Mutating a minibinder against 7,8-dihydroneopterin aldolase

The target was 7,8-dihydroneopterin aldolase from an Actinomycetes bacterium.

Target sequence: MIPPGRREGGPEEGASGEDGMGISGRISITGLRAFAYHGCTPQEKERGQNFLVDLELEYDISAAAREDRLEKAVDYDRLAASVRELVIRERYDLIETLAERIARHVLDATPASWVRVKVRKPEAPLSCEVAEVAVELTLRRHG

Starting binder sequence: RRRRRRRREREREREFRYAKSLLPNLLLFDPFDEEKVEELIERLIELEGPEGAQRVLNEILENGKEHNPKNDEKHEKFEKLAKKMLKKYDDDDQ

Predicted structure:
């Protein structure tokens, strides 16, 4: 193990480099509502239905926490709005495809190391009585 | 020239789909924004004509009543605005 004693040490240097301890923060957005036309059936494509999206993502919040500044944090209001816009604007047959698209959008729009996306169809037209149908996936950033 | 026409038609289709998708959300979930609703209705009329727009707007209103039946005031504002705008085009015949 190479000790950190390799520091030859200016007095103030440790403030930035030695803040290598990160604070991992987790953001949840639950029940993001949008009316949209995703689905395989003619009824879903013609009439649409309500969708709910749940997001959970993790990122290093050290700078935002230390500086108490919004621009150093994930702006969850803006993220929610952009995800909602995606759901409204795009159309897919499978909610698996929608969930992956949302996940990729979140990773492109934030410094998150991973995101978990759940797309819920509380009004899905099924032959059996169920409260809702949902798909959940996790996408992790590589590198 | 043919390439330009196809590109323009694909863009019109995207605009129509977006307007059709956004209007229900403005009716169901967002505060009633009369200017934005009017803009989108006008875009639907431009893209599909008054009769095509009327069919889409009626479907949106029916969906809004089905999915959020307690928002009568917003549904009434939307219906009144849509009728007003479509009537303008019906009366503007030649």

All structures and binding outcomes here were computed predictions, not measurements.

The first variant changed the binder's proline 24 to methionine and glutamate 59 to isoleucine, and it was predicted to strengthen binding. Methionine lay against target Phe35, as proline had, while isoleucine removed a negative charge near target Glu46. Less repulsion or a more regular first helix without proline may have helped, but the two effects could not be separated. Both mutations were kept.

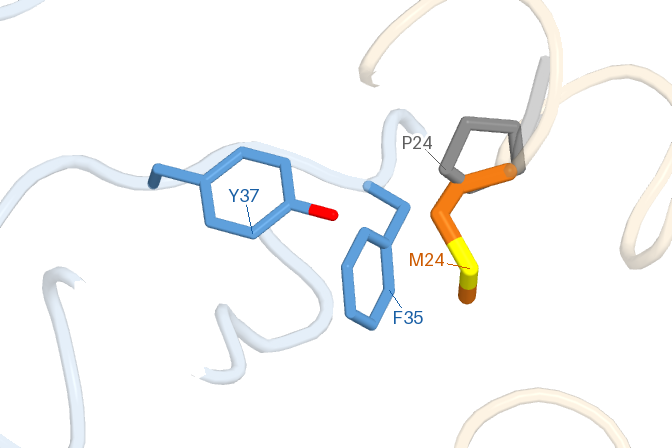
Proline 24 to methionine near target Phe35 and Tyr37, with the old side chain gray, the new one orange and target residues blue. Here and below, any dashes link polar atoms that lie close in one sampled model; only those that persist from model to model count as bonds in the text.

Mutating serine 21 to alanine, in the binder's first helix, was predicted to strengthen binding greatly. Serine had rested against target Ile88, whereas alanine touched both Ile88 and Tyr37. A small nonpolar side chain probably suited these hydrophobic neighbors better than a hydroxyl did. This variant became the best design so far.

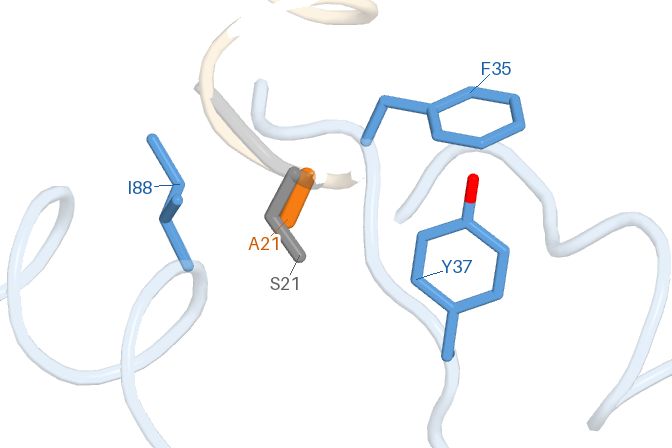
Serine 21 to alanine, with target Phe35, Tyr37 and Ile88.

Changing binder lysine 20 to arginine left predicted binding about the same. Both long, positive side chains lay against target Tyr37. Arginine added a hydrogen bond to the backbone of target Lys45, but this brought no evident benefit, and lysine stayed.

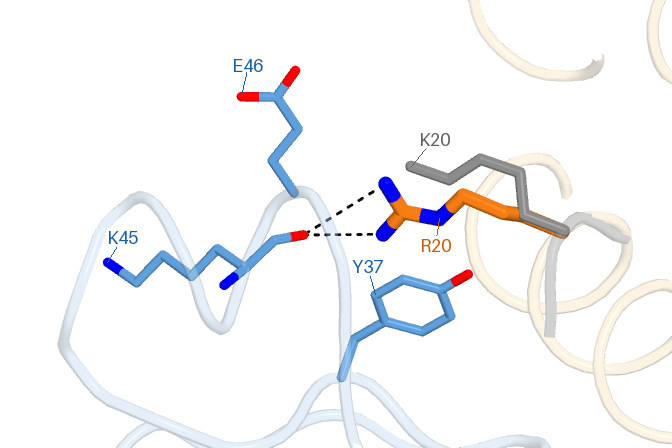
Lysine 20 to arginine, with target Tyr37, Lys45 and Glu46.

The next variant combined arginine 17 to aspartate with alanine 21 to leucine and was predicted to weaken binding sharply. Aspartate only grazed target Arg91, where arginine had packed. Leucine still met target Tyr37 and Ile88, but binder Lys20 lost its contact with Tyr37, perhaps through crowding. Either mutation could have been responsible, and neither was kept.

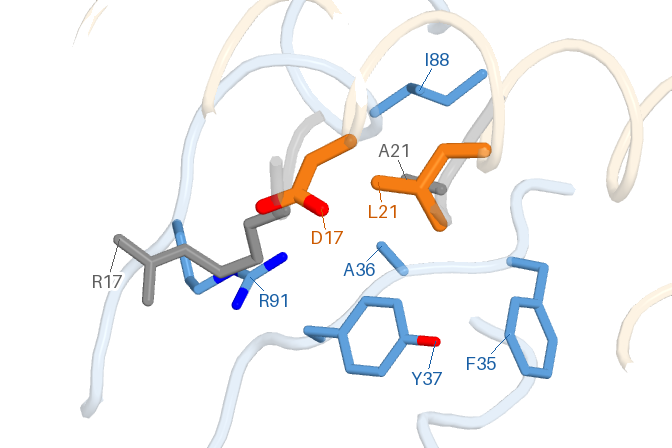
Arginine 17 to aspartate and alanine 21 to leucine, with target Tyr37, Ile88 and Arg91.

At the same binder positions, arginine 17 to leucine with alanine 21 to lysine was also predicted to weaken binding greatly. Leucine made no lasting target contact. Lysine gained a hydrogen bond to the backbone of target Arg89, yet binder Tyr18 and Leu22 came away from target Ile88, and binder Lys20 from target Tyr37. This again suggested limited room at position 21, without isolating it. The pair was dropped.

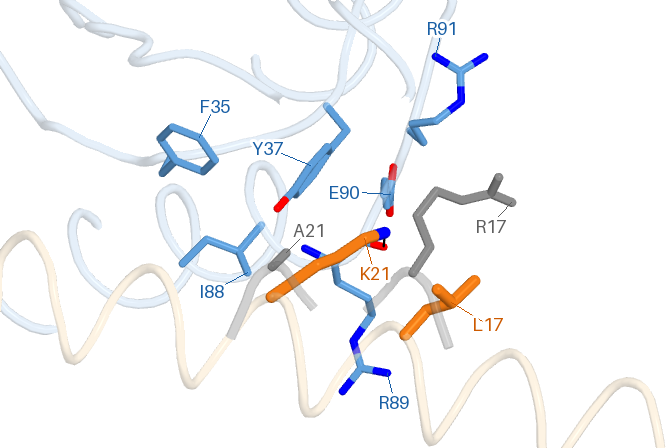
Arginine 17 to leucine and alanine 21 to lysine, with target Tyr37, Ile88, Arg89 and Arg91.

Binder lysine 20 to phenylalanine was predicted to weaken binding severely. The ring still met target Tyr37, but binder Ala21 no longer did, and binder Asn63 and His67 lost hydrogen bonds to the target's Arg47 backbone and Glu123, respectively. A rigid ring may have shifted how the binder sat. Lysine was retained.

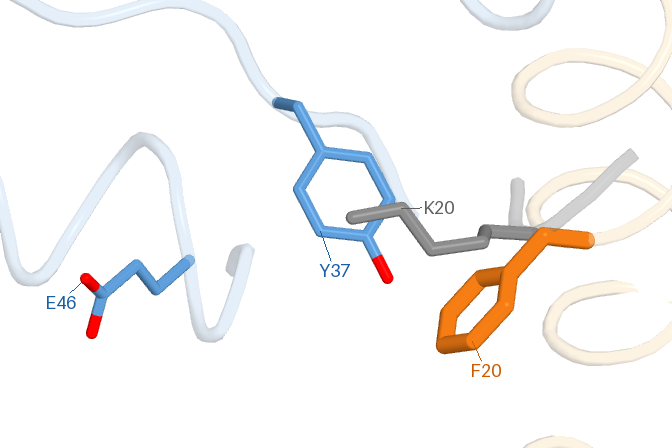
Lysine 20 to phenylalanine, with target Tyr37 and Glu46.

Together, asparagine 25 to phenylalanine and aspartate 30 to isoleucine were predicted to weaken binding greatly. Binder Asn25 had hydrogen-bonded to the backbone of target Phe35, and Asp30, in the following loop, had formed a salt bridge with target Arg84. Neither new side chain could make such bonds, but the variant could not be placed reliably on the target, so its contacts were unknown. It was discarded.

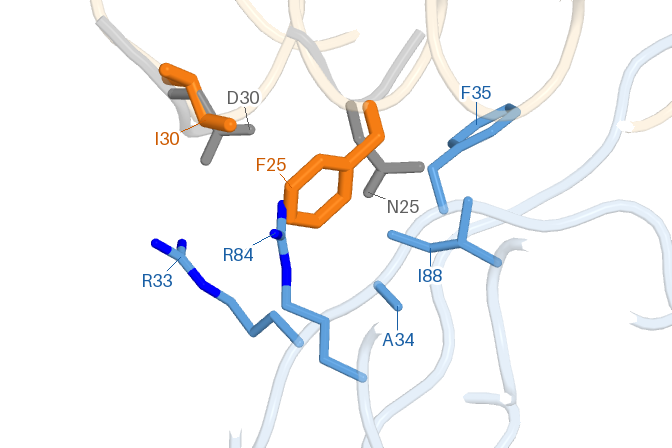
Asparagine 25 to phenylalanine and aspartate 30 to isoleucine, overlaid on the earlier design's pose, with target Phe35, Arg84 and Ile88.

Binder arginine 17 to tyrosine was predicted to strengthen binding. Arginine had held a positive charge beside target Arg91. Tyrosine kept that contact without the likely repulsion and also reached target Tyr37 and Lys45. Binder Lys20 and Asn25 gained hydrogen bonds to the target's Lys45 backbone and Arg84, respectively, suggesting a closer fit. The mutation joined the best design so far.

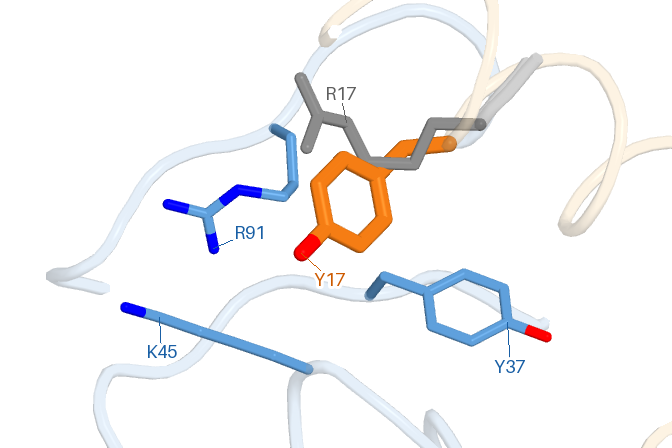
Arginine 17 to tyrosine, with target Tyr37, Lys45 and Arg91.

In the binder's third helix, arginine 55 to lysine with histidine 67 to lysine made little difference to predicted binding. Position 55 had no stable target contact in either form. Lys67 stayed against target Phe35 and replaced histidine's hydrogen bond to target Glu123 with a salt bridge, apparently an even trade. Neither mutation was adopted.

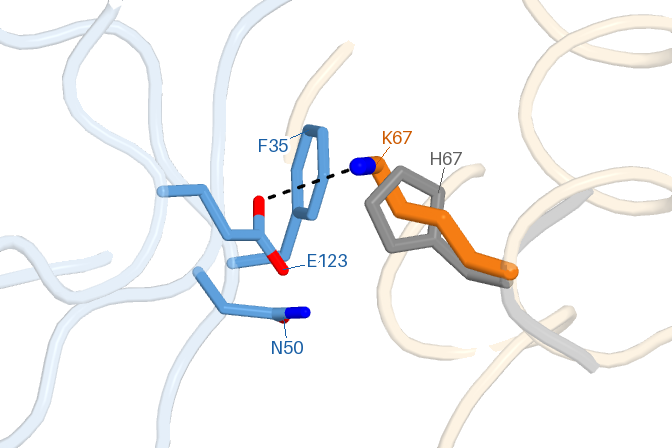
Histidine 67 to lysine, with target Phe35, Asn50 and Glu123.

Mutating binder glutamate 62 to alanine was predicted to leave binding essentially unchanged. A salt bridge to target Arg47 disappeared, but binder Asn63 and Glu66 also engaged that arginine, which may have made the bridge dispensable. Glutamate remained in the design.

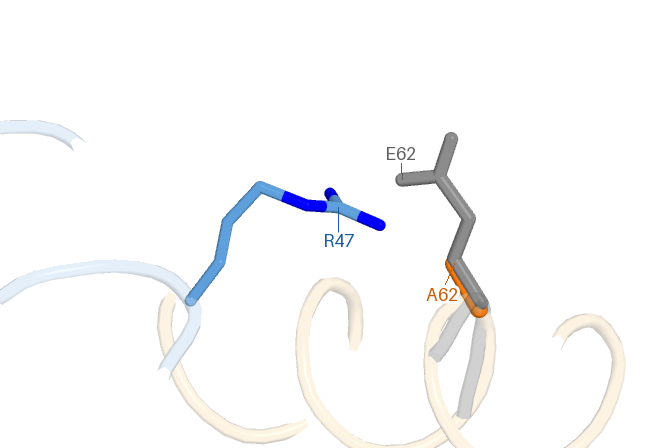
Glutamate 62 to alanine, with target Arg47.

With the binder mutations phenylalanine 29 to serine and histidine 67 to leucine, predicted binding again held steady. Serine gave up the ring's contacts with target Arg33 and Ala34, while leucine stayed against target Phe35 but lost the hydrogen bond to Glu123. The lost contacts seemed to contribute little, although opposing effects could have canceled. The variant was set aside.

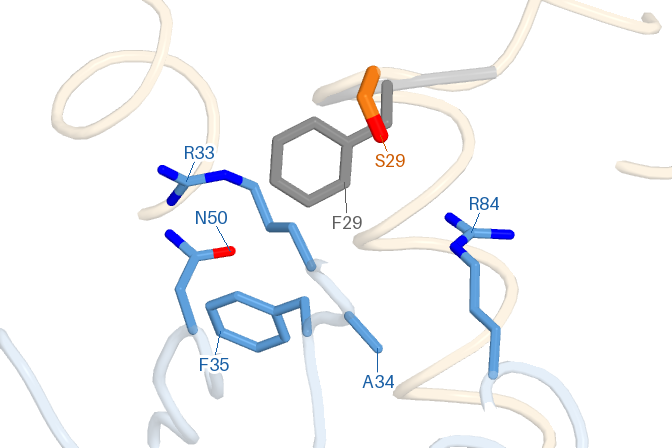
Phenylalanine 29 to serine, with target Arg33, Ala34 and Arg84.

Pairing tyrosine 17 to isoleucine with asparagine 63 to phenylalanine was predicted to weaken binding. Isoleucine touched target Tyr37 and Arg91 but no longer Lys45. Phenylalanine exchanged hydrogen bonds to target Arg47 for packing against target Phe35, Gln49 and Asn50. The new packing apparently failed to offset the losses, though neither mutation was tested alone. The best design so far stood.

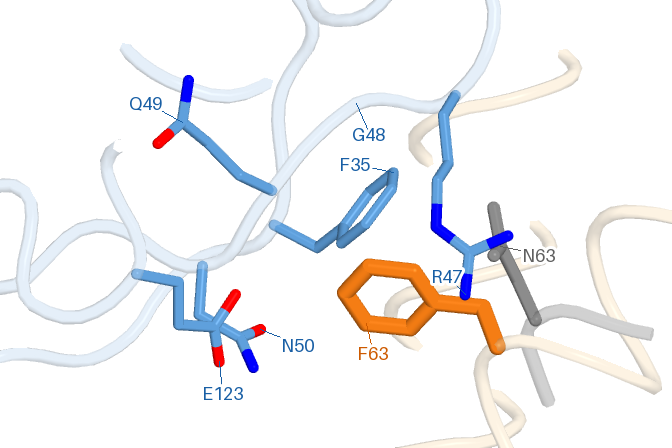
Asparagine 63 to phenylalanine, with target Phe35, Arg47, Gln49 and Asn50.

Binder lysine 20 to glutamate was predicted to weaken binding by a wide margin. Glutamate gained a hydrogen bond to target Tyr37 and a salt bridge with target Arg91, but the bond to the target's Lys45 backbone vanished. Binder Tyr17, Asn25 and Ile59 also lost contacts with target Lys45, Arg84 and Glu46, respectively. An attractive local pairing may thus have disturbed the wider fit, and it was not kept.

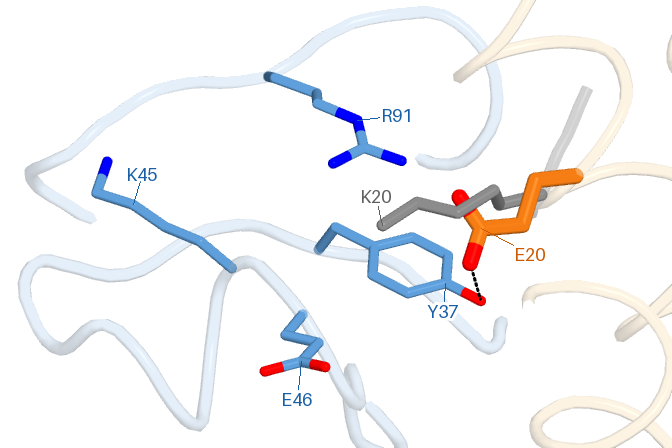
Lysine 20 to glutamate, with target Tyr37, Lys45, Glu46 and Arg91.

Changing binder phenylalanine 29 to tyrosine had no clear effect on predicted binding. The ring stayed against target Arg33, left Ala34 and gained a hydrogen bond to target Asn50. As with serine, the result suggested a tolerant position. Phenylalanine stayed.

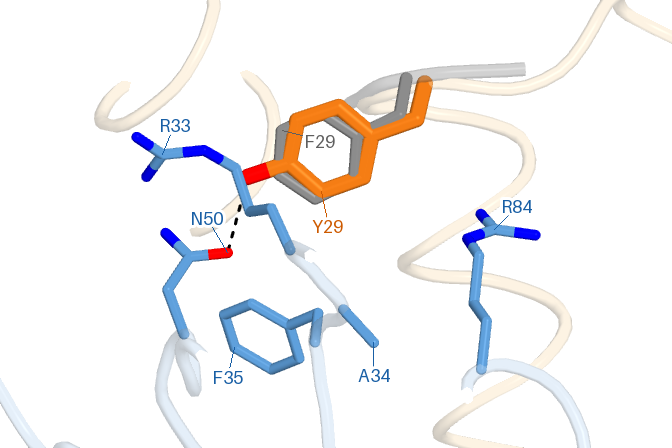
Phenylalanine 29 to tyrosine, with target Arg33, Ala34 and Asn50.

A variant carrying lysine 20 to methionine and aspartate 90 to lysine was predicted to bind about as well as the best design so far. Position 90, in the binder's fourth helix, made no persistent target contact either way. Methionine lay against target Tyr37 without bonding to the Lys45 backbone, so a flexible chain may have mattered more than a positive charge. Neither mutation was carried forward.

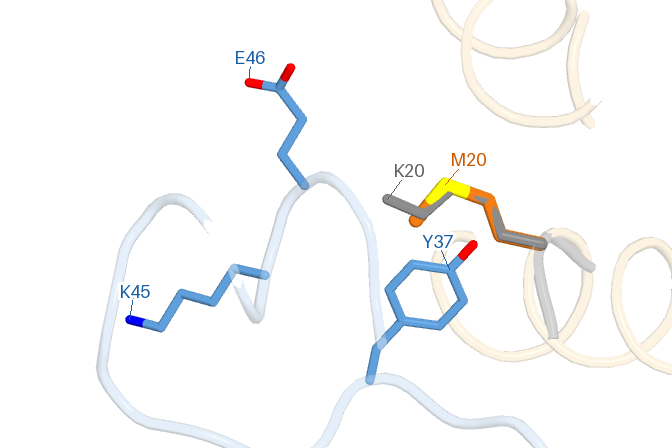
Lysine 20 to methionine, with target Tyr37, Lys45 and Glu46.

Binder asparagine 25 to valine was predicted to weaken binding drastically. Asparagine had nestled against target Phe35 and Ile88 while hydrogen-bonding to the Phe35 backbone and to Arg84. Valine's side chain cannot form those bonds, and its branching suits helices poorly. No trustworthy pose emerged, so these explanations remained tentative. Asparagine was retained.

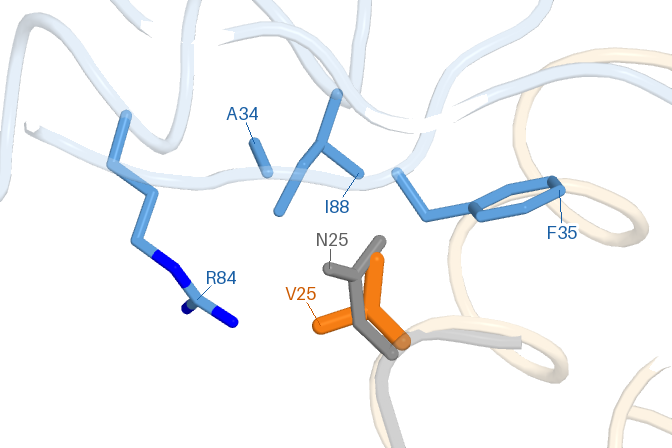
Asparagine 25 to valine, overlaid on the earlier design's pose, with target Ala34, Phe35, Arg84 and Ile88.

The best design overall carried arginine 17 to tyrosine, serine 21 to alanine, proline 24 to methionine and glutamate 59 to isoleucine. It was predicted to bind far more strongly than the starting design, with a confidently modeled interface.

Final binder sequence: RRRRRRRREREREREFYYAKALLMNLLLFDPFDEEKVEELIERLIELEGPEGAQRVLNIILENGKEHNPKNDEKHEKFEKLAKKMLKKYDDDDQ

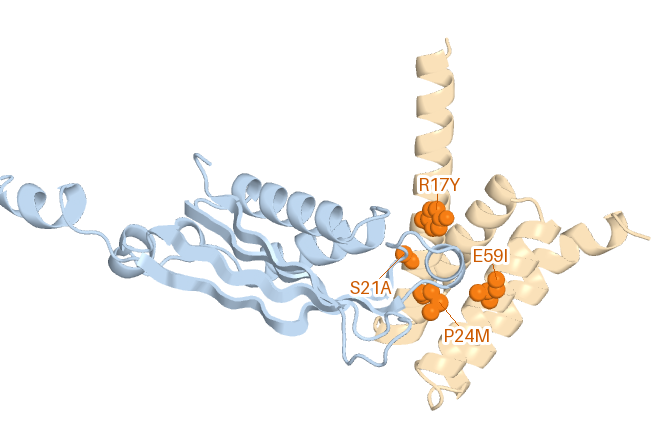
The final complex, with the target pale blue, the binder pale orange and side chains that differ from the start as orange spheres.

The predictions favored a binder whose first helix covered target Phe35, Tyr37 and Ile88. On that helix, the clearest preferences were tyrosine over arginine at 17, a small alanine at 21 and a hydrogen-bonding asparagine at 25. Position 20 suited a long, flexible, positive or neutral side chain: lysine, arginine or methionine. Binder Met24 against target Phe35 and an uncharged Ile59 beside target Glu46 were favored as a pair. Binder Tyr18, Leu22 and Leu28 added packing but were never varied, while positions 29, 62 and 67 tolerated the substitutions tried.

The predictions argued against phenylalanine or glutamate at binder position 20 and a hydrophobic replacement at 25. Less certainly, because the mutations came in pairs, they disfavored bulk at 21 and the loss of the polar links from binder Asp30 to target Arg84 and from binder Asn63 to target Arg47. A new hydrogen bond or salt bridge alone did not ensure stronger predicted binding, particularly when neighboring contacts were lost.